Biochemist: A lone arginine on a helix is the only positive charge in this site on PqqD, coenzyme PQQ synthesis protein D from Microbacteriaceae. Here are the sequences.

Target: MRVADGVGIEVDGDVVYAAPLPDGPIMVLQGVAALIWTVSAGLERGDVAGVVAERTGADVASIRADIDAFLREMLERGLLVED

Starting antibody Fv: VH: QVQLQESGPGLVKPSETLSLTCTVSGGSISIRRVSWGWIRQPPGKGLEWIGSINHRRRTFYNPSLKSRVTISVDTSKNQFSLKMNSMTAADTAVYYCARLNERLSSGIIAVFYADFDYWGQGTLVTVSS VL: QSALTQPPSVSGAPGQRVAISCTGSSALIGPGTYVHWYQQLPRTAPKLLIYGNDKRASGVPDRFSGSQSGTSASLVITGLQPEDEADYFCQSQLGMKRIQVFGTGTKVTVL

Predicted complex (target, then binder):
């Protein structure tokens, strides 16, 4: 997983702002959403939930569906791409 | 109640610099979820956004004006200001300061948007020799 | 060049319904966008009327409503009253540079 070409990224403290350039809407990622975004870079889609579970102390089975839905949204919006 | 009031000269000569100040009362200028903006309206015409400044002093400008516009904040006076260089007759307008209220949509992924919820009364600036 | 286009004028008799359209590119009005509406009475500053496509600002009567669909937004005034005679502007935001774009404006005349 990597940030799609033509996506602008800004970070302000713990908040990530992402938008398709030049004119796409600004999406805002905070808290766990910002963590999932940060972890996704350089991972296969299927591996993201395991890494988030390790970092948060969560049980992977209890969070996998939410992680997968979030990543699906990012891919559908064109913010992330699979290699 | 937040109130905004523009102050500055009503007459500017061609090629000179316009300097306007907006005084904010009834609330702090340093609020995290707001930005402060300038909008102008030529007589009998529509609204044109000039630029905005956020709580971290990052500025955003109308690309058509960016080369000659500077917006700044003075937190000690609870004010923000507009400077516009190289004024011409085409810059004759009512100039408004306004508060830009920053919002996040609901949902899995929030979307940032902003509306102008408080406006000053406006000040007419005429550019004339 | 990104623009929000409105009809120059609309009119109605007291008690009637008028609608004001606001159209633009999908970057200005489309998925993930939010349109705001302002009322400007004669010789006064604009006043926020509708924000976030469909939410009324404080003190705005429920005869004013907003909506957004496709690449178009609409402000509807039902039960038109003489005091509704004003200019109306839509506004949206464009991109990471946070460019604020106002519509061309619509004059509402009460007959």
């Amino acid at each position: 997983m990597r940030v799609a070409d033509g996506v602008g990224i800004e970070v302000d403290g713990d908040v990530v702002y992402a938008a398709p350039l030049p004119d796409g809407p600004i999406m805002v990622l905070q808290g766990v959403a910002a963590l999932i975004w940060t972890v996704s870079a350089g991972l296969e889609r299927g591996d993201v939930a395991g890494v988030v579970a390790e970092r948060t102390g969560a049980d992977v089975a209890s969070i996998r569906a939410d992680i997968d839905a979030f990543l699906r949204e990012m891919l559908e919006r064109g913010l992330l791409v699979e290699d | 109640q937040v109130q905004l009031q523009e102050s500055g000269p009503g007459l500017v000569k061609p090629s000179e610099t316009l300097s306007l100040t907006c005084t904010v009362s009834g609330g702090s200028i340093s609020i995290r979820r707001v930005s402060w903006g300038w909008i102008r309206q030529p007589p009998g015409k529509g609204l044109e956004w000039i630029g905005s400044i956020n709580h971290r002093r990052r500025t955003f400008y109308n690309p058509s004006l960016k080369s000659r516009v500077t917006i700044s904040v003075d937190t000690s006076k609870n004010q923000f200001s507009l400077k516009m260089n190289s004024m011409t007759a085409a810059d004759t307008a009512v100039y408004y300061c306004a508060r830009l209220n920053e919002r996040l949509s609901s949902g899995i992924i929030a979307v940032f948007y902003a509306d102008f919820d408080y406006w000053g009364q406006g000040t007419l600036v005429t550019v004339s020799s | 060049q990104s623009a929000l286009t409105q009809p120059p004028s609309v009119s109605g008799a007291p008690g009637q319904r008028v609608a004001i359209s606001c159209t633009g590119s999908s970057a200005l009005i489309g998925p993930g966008t939010y349109v705001h509406w302002y009322q400007q009475l004669p010789r006064t500053a604009p006043k926020l009327l509708i924000y976030g496509n469909d939410k009324r600002a404080s003190g705005v009567p429920d005869r004013f409503s907003g909506s957004q669909s496709g690449t178009s937004a609409s402000l509807v005034i039902t039960g038109l009253q003489p005091e509704d005679e004003a200019d109306y502007f839509c506004q949206s935001q464009l991109g990471m540079k946070r460019i604020q774009v106002f519509g061309t404006g619509t004059k509402v005349t009460v007959l």

How do they meet?

Structural biologist: Every structure and binding effect here is predicted, and none is measured. I number sequentially along each chain, marking antibody residues VH or VL; the rest are the target's. CDR-H3 runs along I26 to V28 and reaches the helix bearing F70 and that arginine, R77. CDR-H2 meets the acidic E10 and D12, while CDR-L3 lies by the D23 loop.

Biochemist: In the first round, does VH A110R weaken or strengthen the association?

Structural biologist: Neither, by prediction, so alanine stays. This CDR-H3 position hydrogen-bonds to V28, backbone to backbone. Arginine keeps that bond, and its long, charged side chain adds no contact.

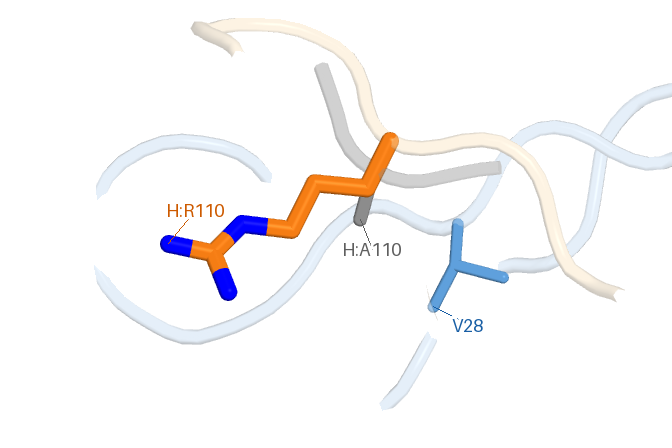
VH A110R beside target V28, with the old side chain gray, the new one orange and the target blue. These views use one predicted model apiece and draw its polar contacts as dashes; some don't hold up in repeat predictions, and the text doesn't count them.

Biochemist: I only have budget for swaps that improve predicted binding. Does VH A110P qualify?

Structural biologist: It qualifies; predicted binding rises sharply, making this the current lead. The V28 bond remains, and neighbouring VH I109 gains a backbone hydrogen bond to R77. Proline restricts backbone rotation, so it may hold the loop in a shape that fits.

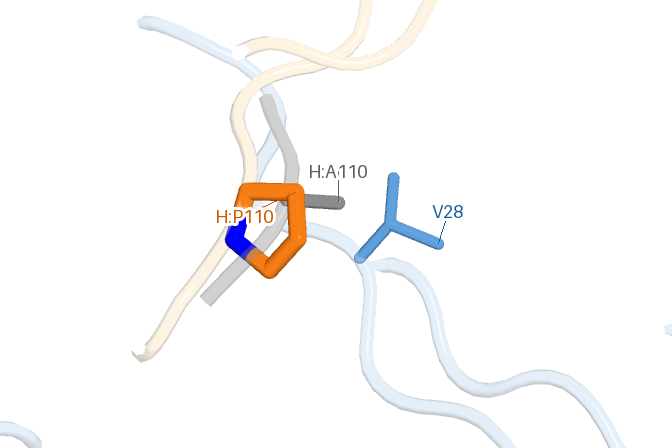
VH A110P beside target V28.

Biochemist: How would you characterise the impact of VH R58H + VL L94I + VL G95R on the bound state?

Structural biologist: It is predicted to be greatly destabilised, with no reliable pose. In the current lead, VH R58 forms a salt bridge with E10, VL L94 rests against D23, and VL G95 grazes that same loop. Histidine, shorter and mostly neutral, would struggle to keep the bridge, but I can't single out one swap.

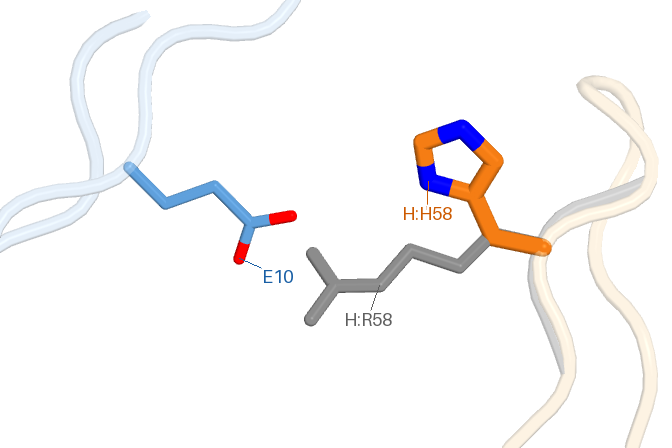
VH R58H near target E10, overlaid on the earlier pose.

Biochemist: Would one expect VH V111I to bind less well than the current lead?

Structural biologist: No, better binding is predicted, and it is carried forward. Valine only brushes P25, I26, M27 and R77. Isoleucine, one carbon larger, settles against P25, probably filling a small nonpolar gap.

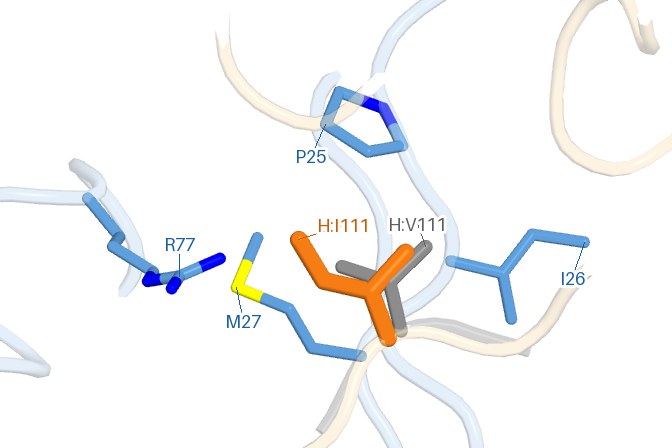
VH V111I among target P25, I26, M27 and R77.

Biochemist: What's VH F112N likely to do?

Structural biologist: Likely nothing to predicted binding, so phenylalanine stays. Both residues lie against I26 and hydrogen-bond to it through the backbone, suggesting the aromatic ring is dispensable. VL R98 also gains a salt bridge with E10, without a net benefit.

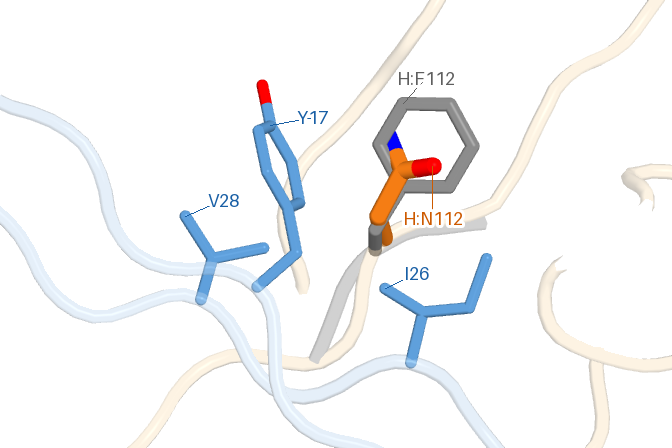
VH F112N near target Y17, I26 and V28.

Biochemist: Does VH I111T weaken or strengthen the association?

Structural biologist: It weakens it in the prediction. Threonine trades the packing on P25 for a hydrogen bond to R77, and VL G95 regains a backbone bond with D23. Those polar gains apparently don't repay the lost nonpolar contact, so isoleucine stays.

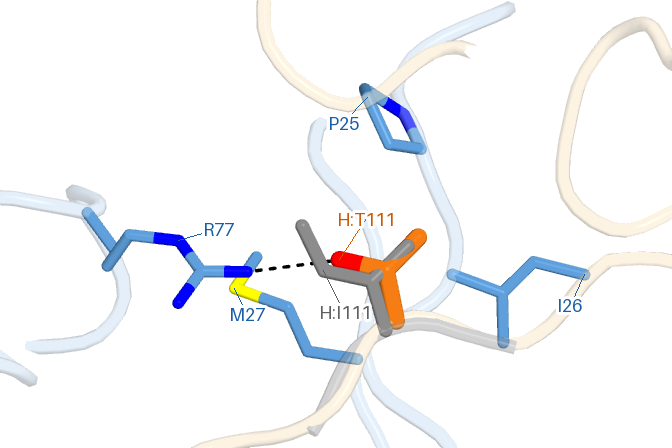
VH I111T among target P25, I26, M27 and R77.

Biochemist: Does VH R56Y + VH I109V + VL G95V earn a place in my budget?

Structural biologist: It doesn't; predicted binding falls steeply, and no dependable pose emerges. Tyrosine lacks the charge for VH R56's salt bridge with D12. Valine shortens VH I109, which nestles against M27, L29, E73 and M74, and valine at VL 95 adds bulk by the D23 loop. Any of these could contribute.

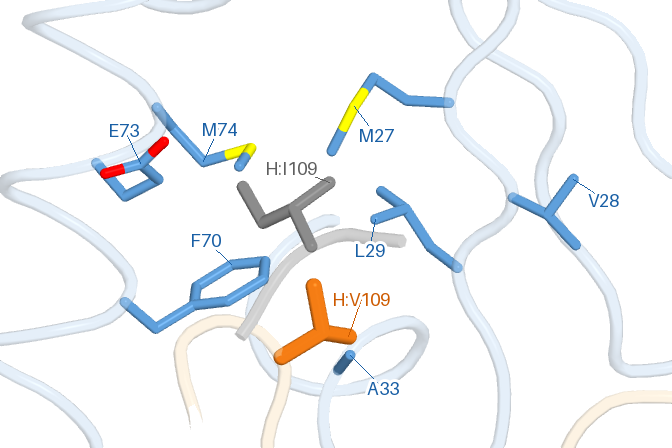
VH I109V with target M27, L29, F70, E73 and M74.

Biochemist: What does VL G95I alone do to the bound state?

Structural biologist: It severely destabilises the modelled complex, leaving the pose uncertain. Glycine only skims P22, D23, G24 and I26. There may be no room for a side chain, or CDR-L3 may need backbone angles that glycine adopts most easily.

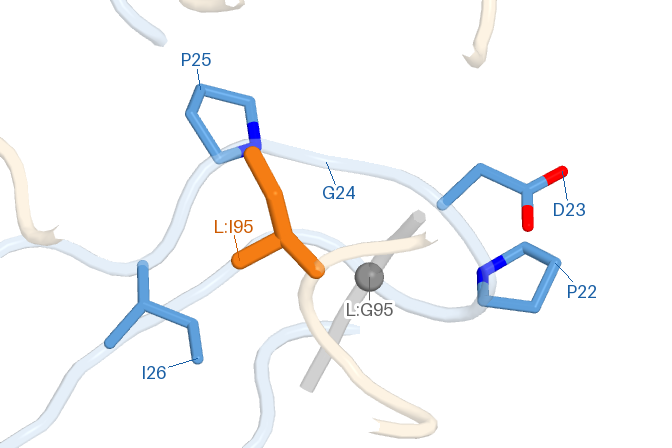
VL G95I beside target P22 through I26.

Biochemist: Is VL G95S predicted to bind less well than the current lead?

Structural biologist: Yes, far weaker binding is predicted, again without a trustworthy pose. Even small, polar serine fails to replace glycine beside the D23 loop. That suggests a need for glycine itself, despite its light contacts.

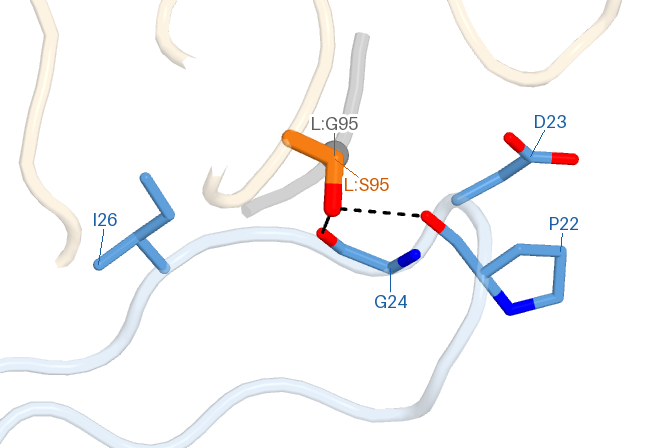
VL G95S beside target P22, D23, G24 and I26.

Biochemist: What's the likely effect of VH R56K + VH I109N + VL G95D?

Structural biologist: Likely a large drop in predicted binding, with no settled pose. Lysine keeps the charge facing D12, but asparagine brings a polar group to M27, L29 and M74, and aspartate sits near the like-charged D23. Losing the glycine could be enough by itself, so the VH swaps remain untested in isolation.

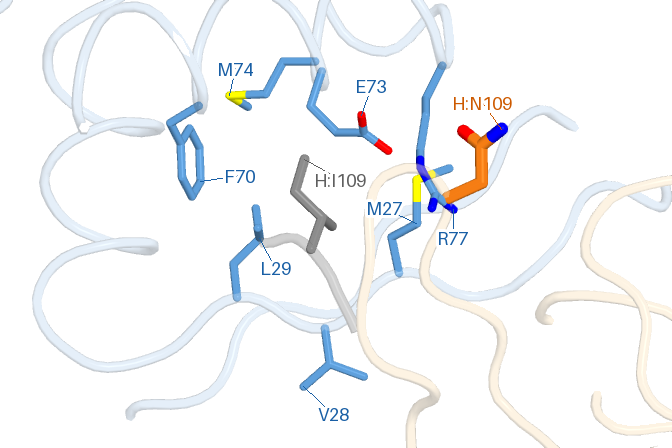
VH I109N near target M27, L29, M74 and R77, overlaid on the earlier pose.

Biochemist: Does VH I108Y + VH I111P + VL M96P weaken or strengthen the association?

Structural biologist: It is predicted to weaken it greatly, and the pose is unreliable. In the current lead, VH I108 touches F70, VH I111 touches P25, and VL M96 spreads across G8 to E10, Y17 to A19, and I26. Tyrosine may be too bulky, and the prolines could cost packing or distort their loops. The effects can't be separated.

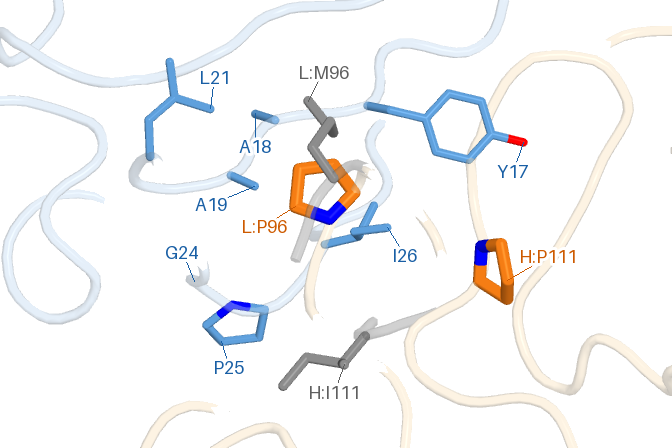
VL M96P and VH I111P near target Y17, A19, P25 and I26, overlaid on the earlier pose.

Biochemist: Does VH R56K + VH I108L + VL G32M qualify for the budget?

Structural biologist: It qualifies; predicted binding goes up, and all three swaps enter the current lead. Lysine preserves the packing and salt bridge with D12. Leucine keeps F70 and adds A69. In CDR-L1, where glycine scarcely reaches P25, methionine lies against P25, M27 and R77, and VH I111 now contacts M27 too. Broader nonpolar packing is a plausible reason, though no single swap can claim the gain.

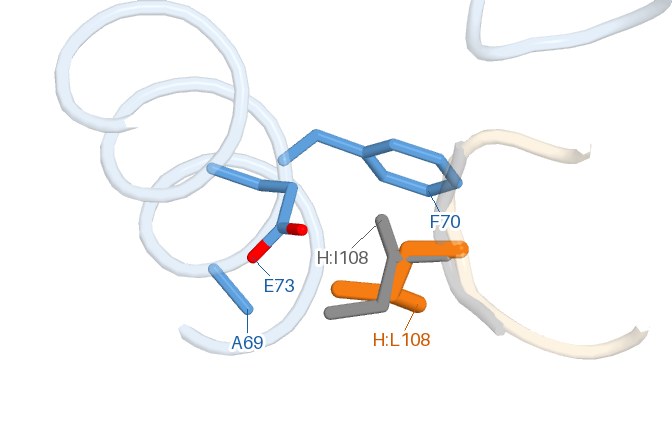
VH I108L against target A69, F70 and E73.

Biochemist: How does VH I111T affect the bound state in this background?

Structural biologist: The predicted destabilisation is large this time, with no credible pose. Isoleucine now covers both P25 and M27, so a smaller, polar residue may have more to lose.

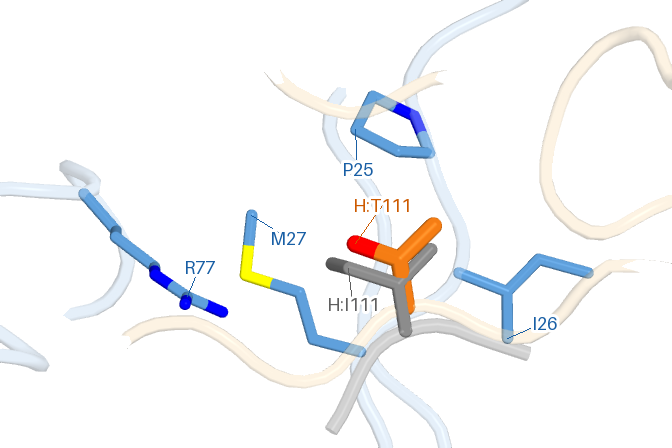
VH I111T near target P25, I26, M27 and R77, overlaid on the earlier pose.

Biochemist: Would one expect VH L108A to bind less well?

Structural biologist: Yes, much weaker binding is predicted. Alanine loses A69 and hardly reaches F70. VH I109 picks up F70, but VH I111 loses its packing on P25, and VL M96 loses G8. Leucine's bulk seems to help seat the wider interface, though this doesn't show that it beats isoleucine.

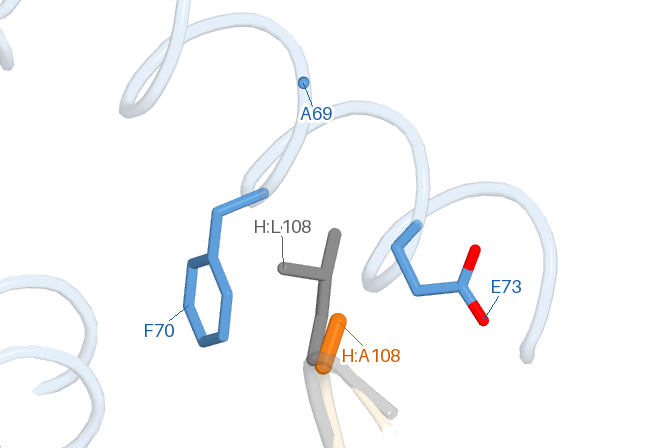
VH L108A near target A69, F70 and E73.

Biochemist: What's VL R98T likely to do?

Structural biologist: Likely diminish predicted binding greatly, with no convincing pose. This CDR-L3 arginine lies against I26, which short threonine may not reach. Its charge might also suit the acidic surroundings, but that lone contact doesn't fully explain so large a loss.

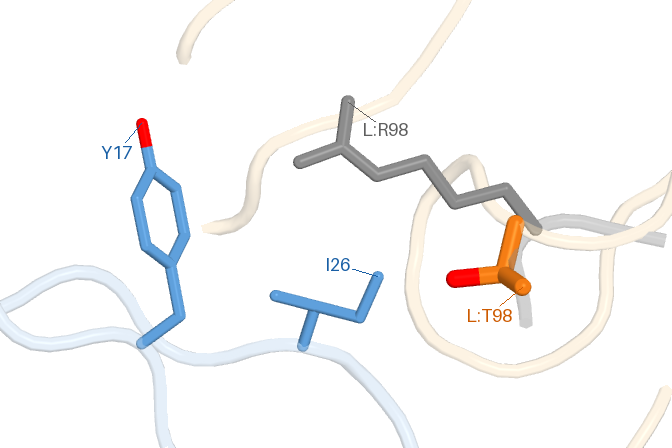
VL R98T near target Y17 and I26, overlaid on the earlier pose.

Biochemist: Does VH P110L weaken or strengthen the association?

Structural biologist: It weakens it markedly in the prediction, leaving the pose in doubt. Proline's contact is the backbone bond with V28, which leucine could in principle make. Arginine matches alanine here, so bulk alone is a poor explanation. Losing proline's constraint on the loop seems more plausible.

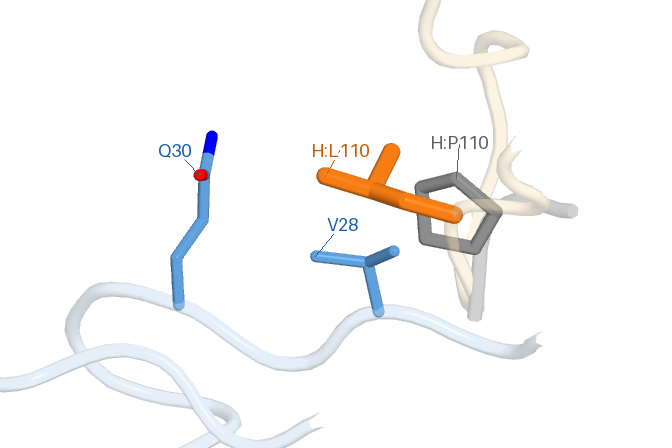
VH P110L beside target V28 and Q30.

Biochemist: Which design comes out best overall?

Structural biologist: The one carrying VH R56K + VH I108L + VH A110P + VH V111I + VL G32M. It is predicted to bind far better than the start, with a confidently modelled interface.

Final Fv: VH: QVQLQESGPGLVKPSETLSLTCTVSGGSISIRRVSWGWIRQPPGKGLEWIGSINHKRRTFYNPSLKSRVTISVDTSKNQFSLKMNSMTAADTAVYYCARLNERLSSGLIPIFYADFDYWGQGTLVTVSS VL: QSALTQPPSVSGAPGQRVAISCTGSSALIGPMTYVHWYQQLPRTAPKLLIYGNDKRASGVPDRFSGSQSGTSASLVITGLQPEDEADYFCQSQLGMKRIQVFGTGTKVTVL

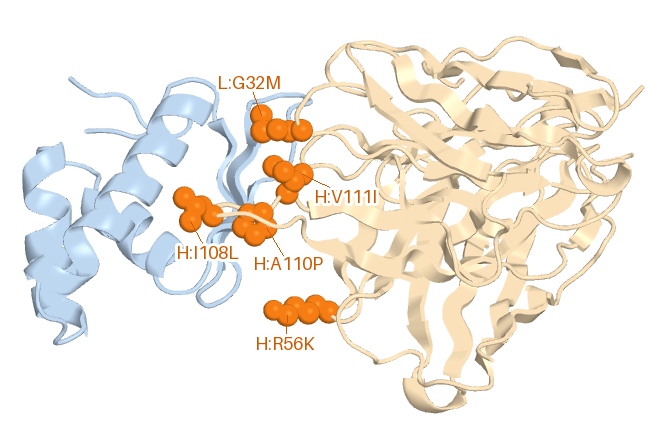
The final complex, with the target pale blue, the binder pale orange and side chains that differ from the start as orange spheres.

Biochemist: So what does this target want from a binder?

Structural biologist: The predictions favor a CDR-H3 that pairs its backbone with I26 and V28, with proline at VH 110 and sizeable nonpolar side chains around it. That means leucine at VH 108 for A69 and F70, and isoleucine at VH 111 for P25 and M27. Isoleucine at VH 109 bridges M27 and L29 to the helix, though it is never swapped alone. VH 112 accepts either phenylalanine or asparagine.

In VL, they favor glycine at 95 beside the D23 loop and arginine at 98 against I26. The best design also has methionines at VL 32 and 96 covering nonpolar surface, and positive charges at VH 56 and 58 facing D12 and E10, although their individual contributions remain unresolved.

They argue against replacing the glycine at VL 95 or the proline at VH 110, shrinking VH 108 or VL 98, and trading nonpolar packing at VH 111 for a hydrogen bond.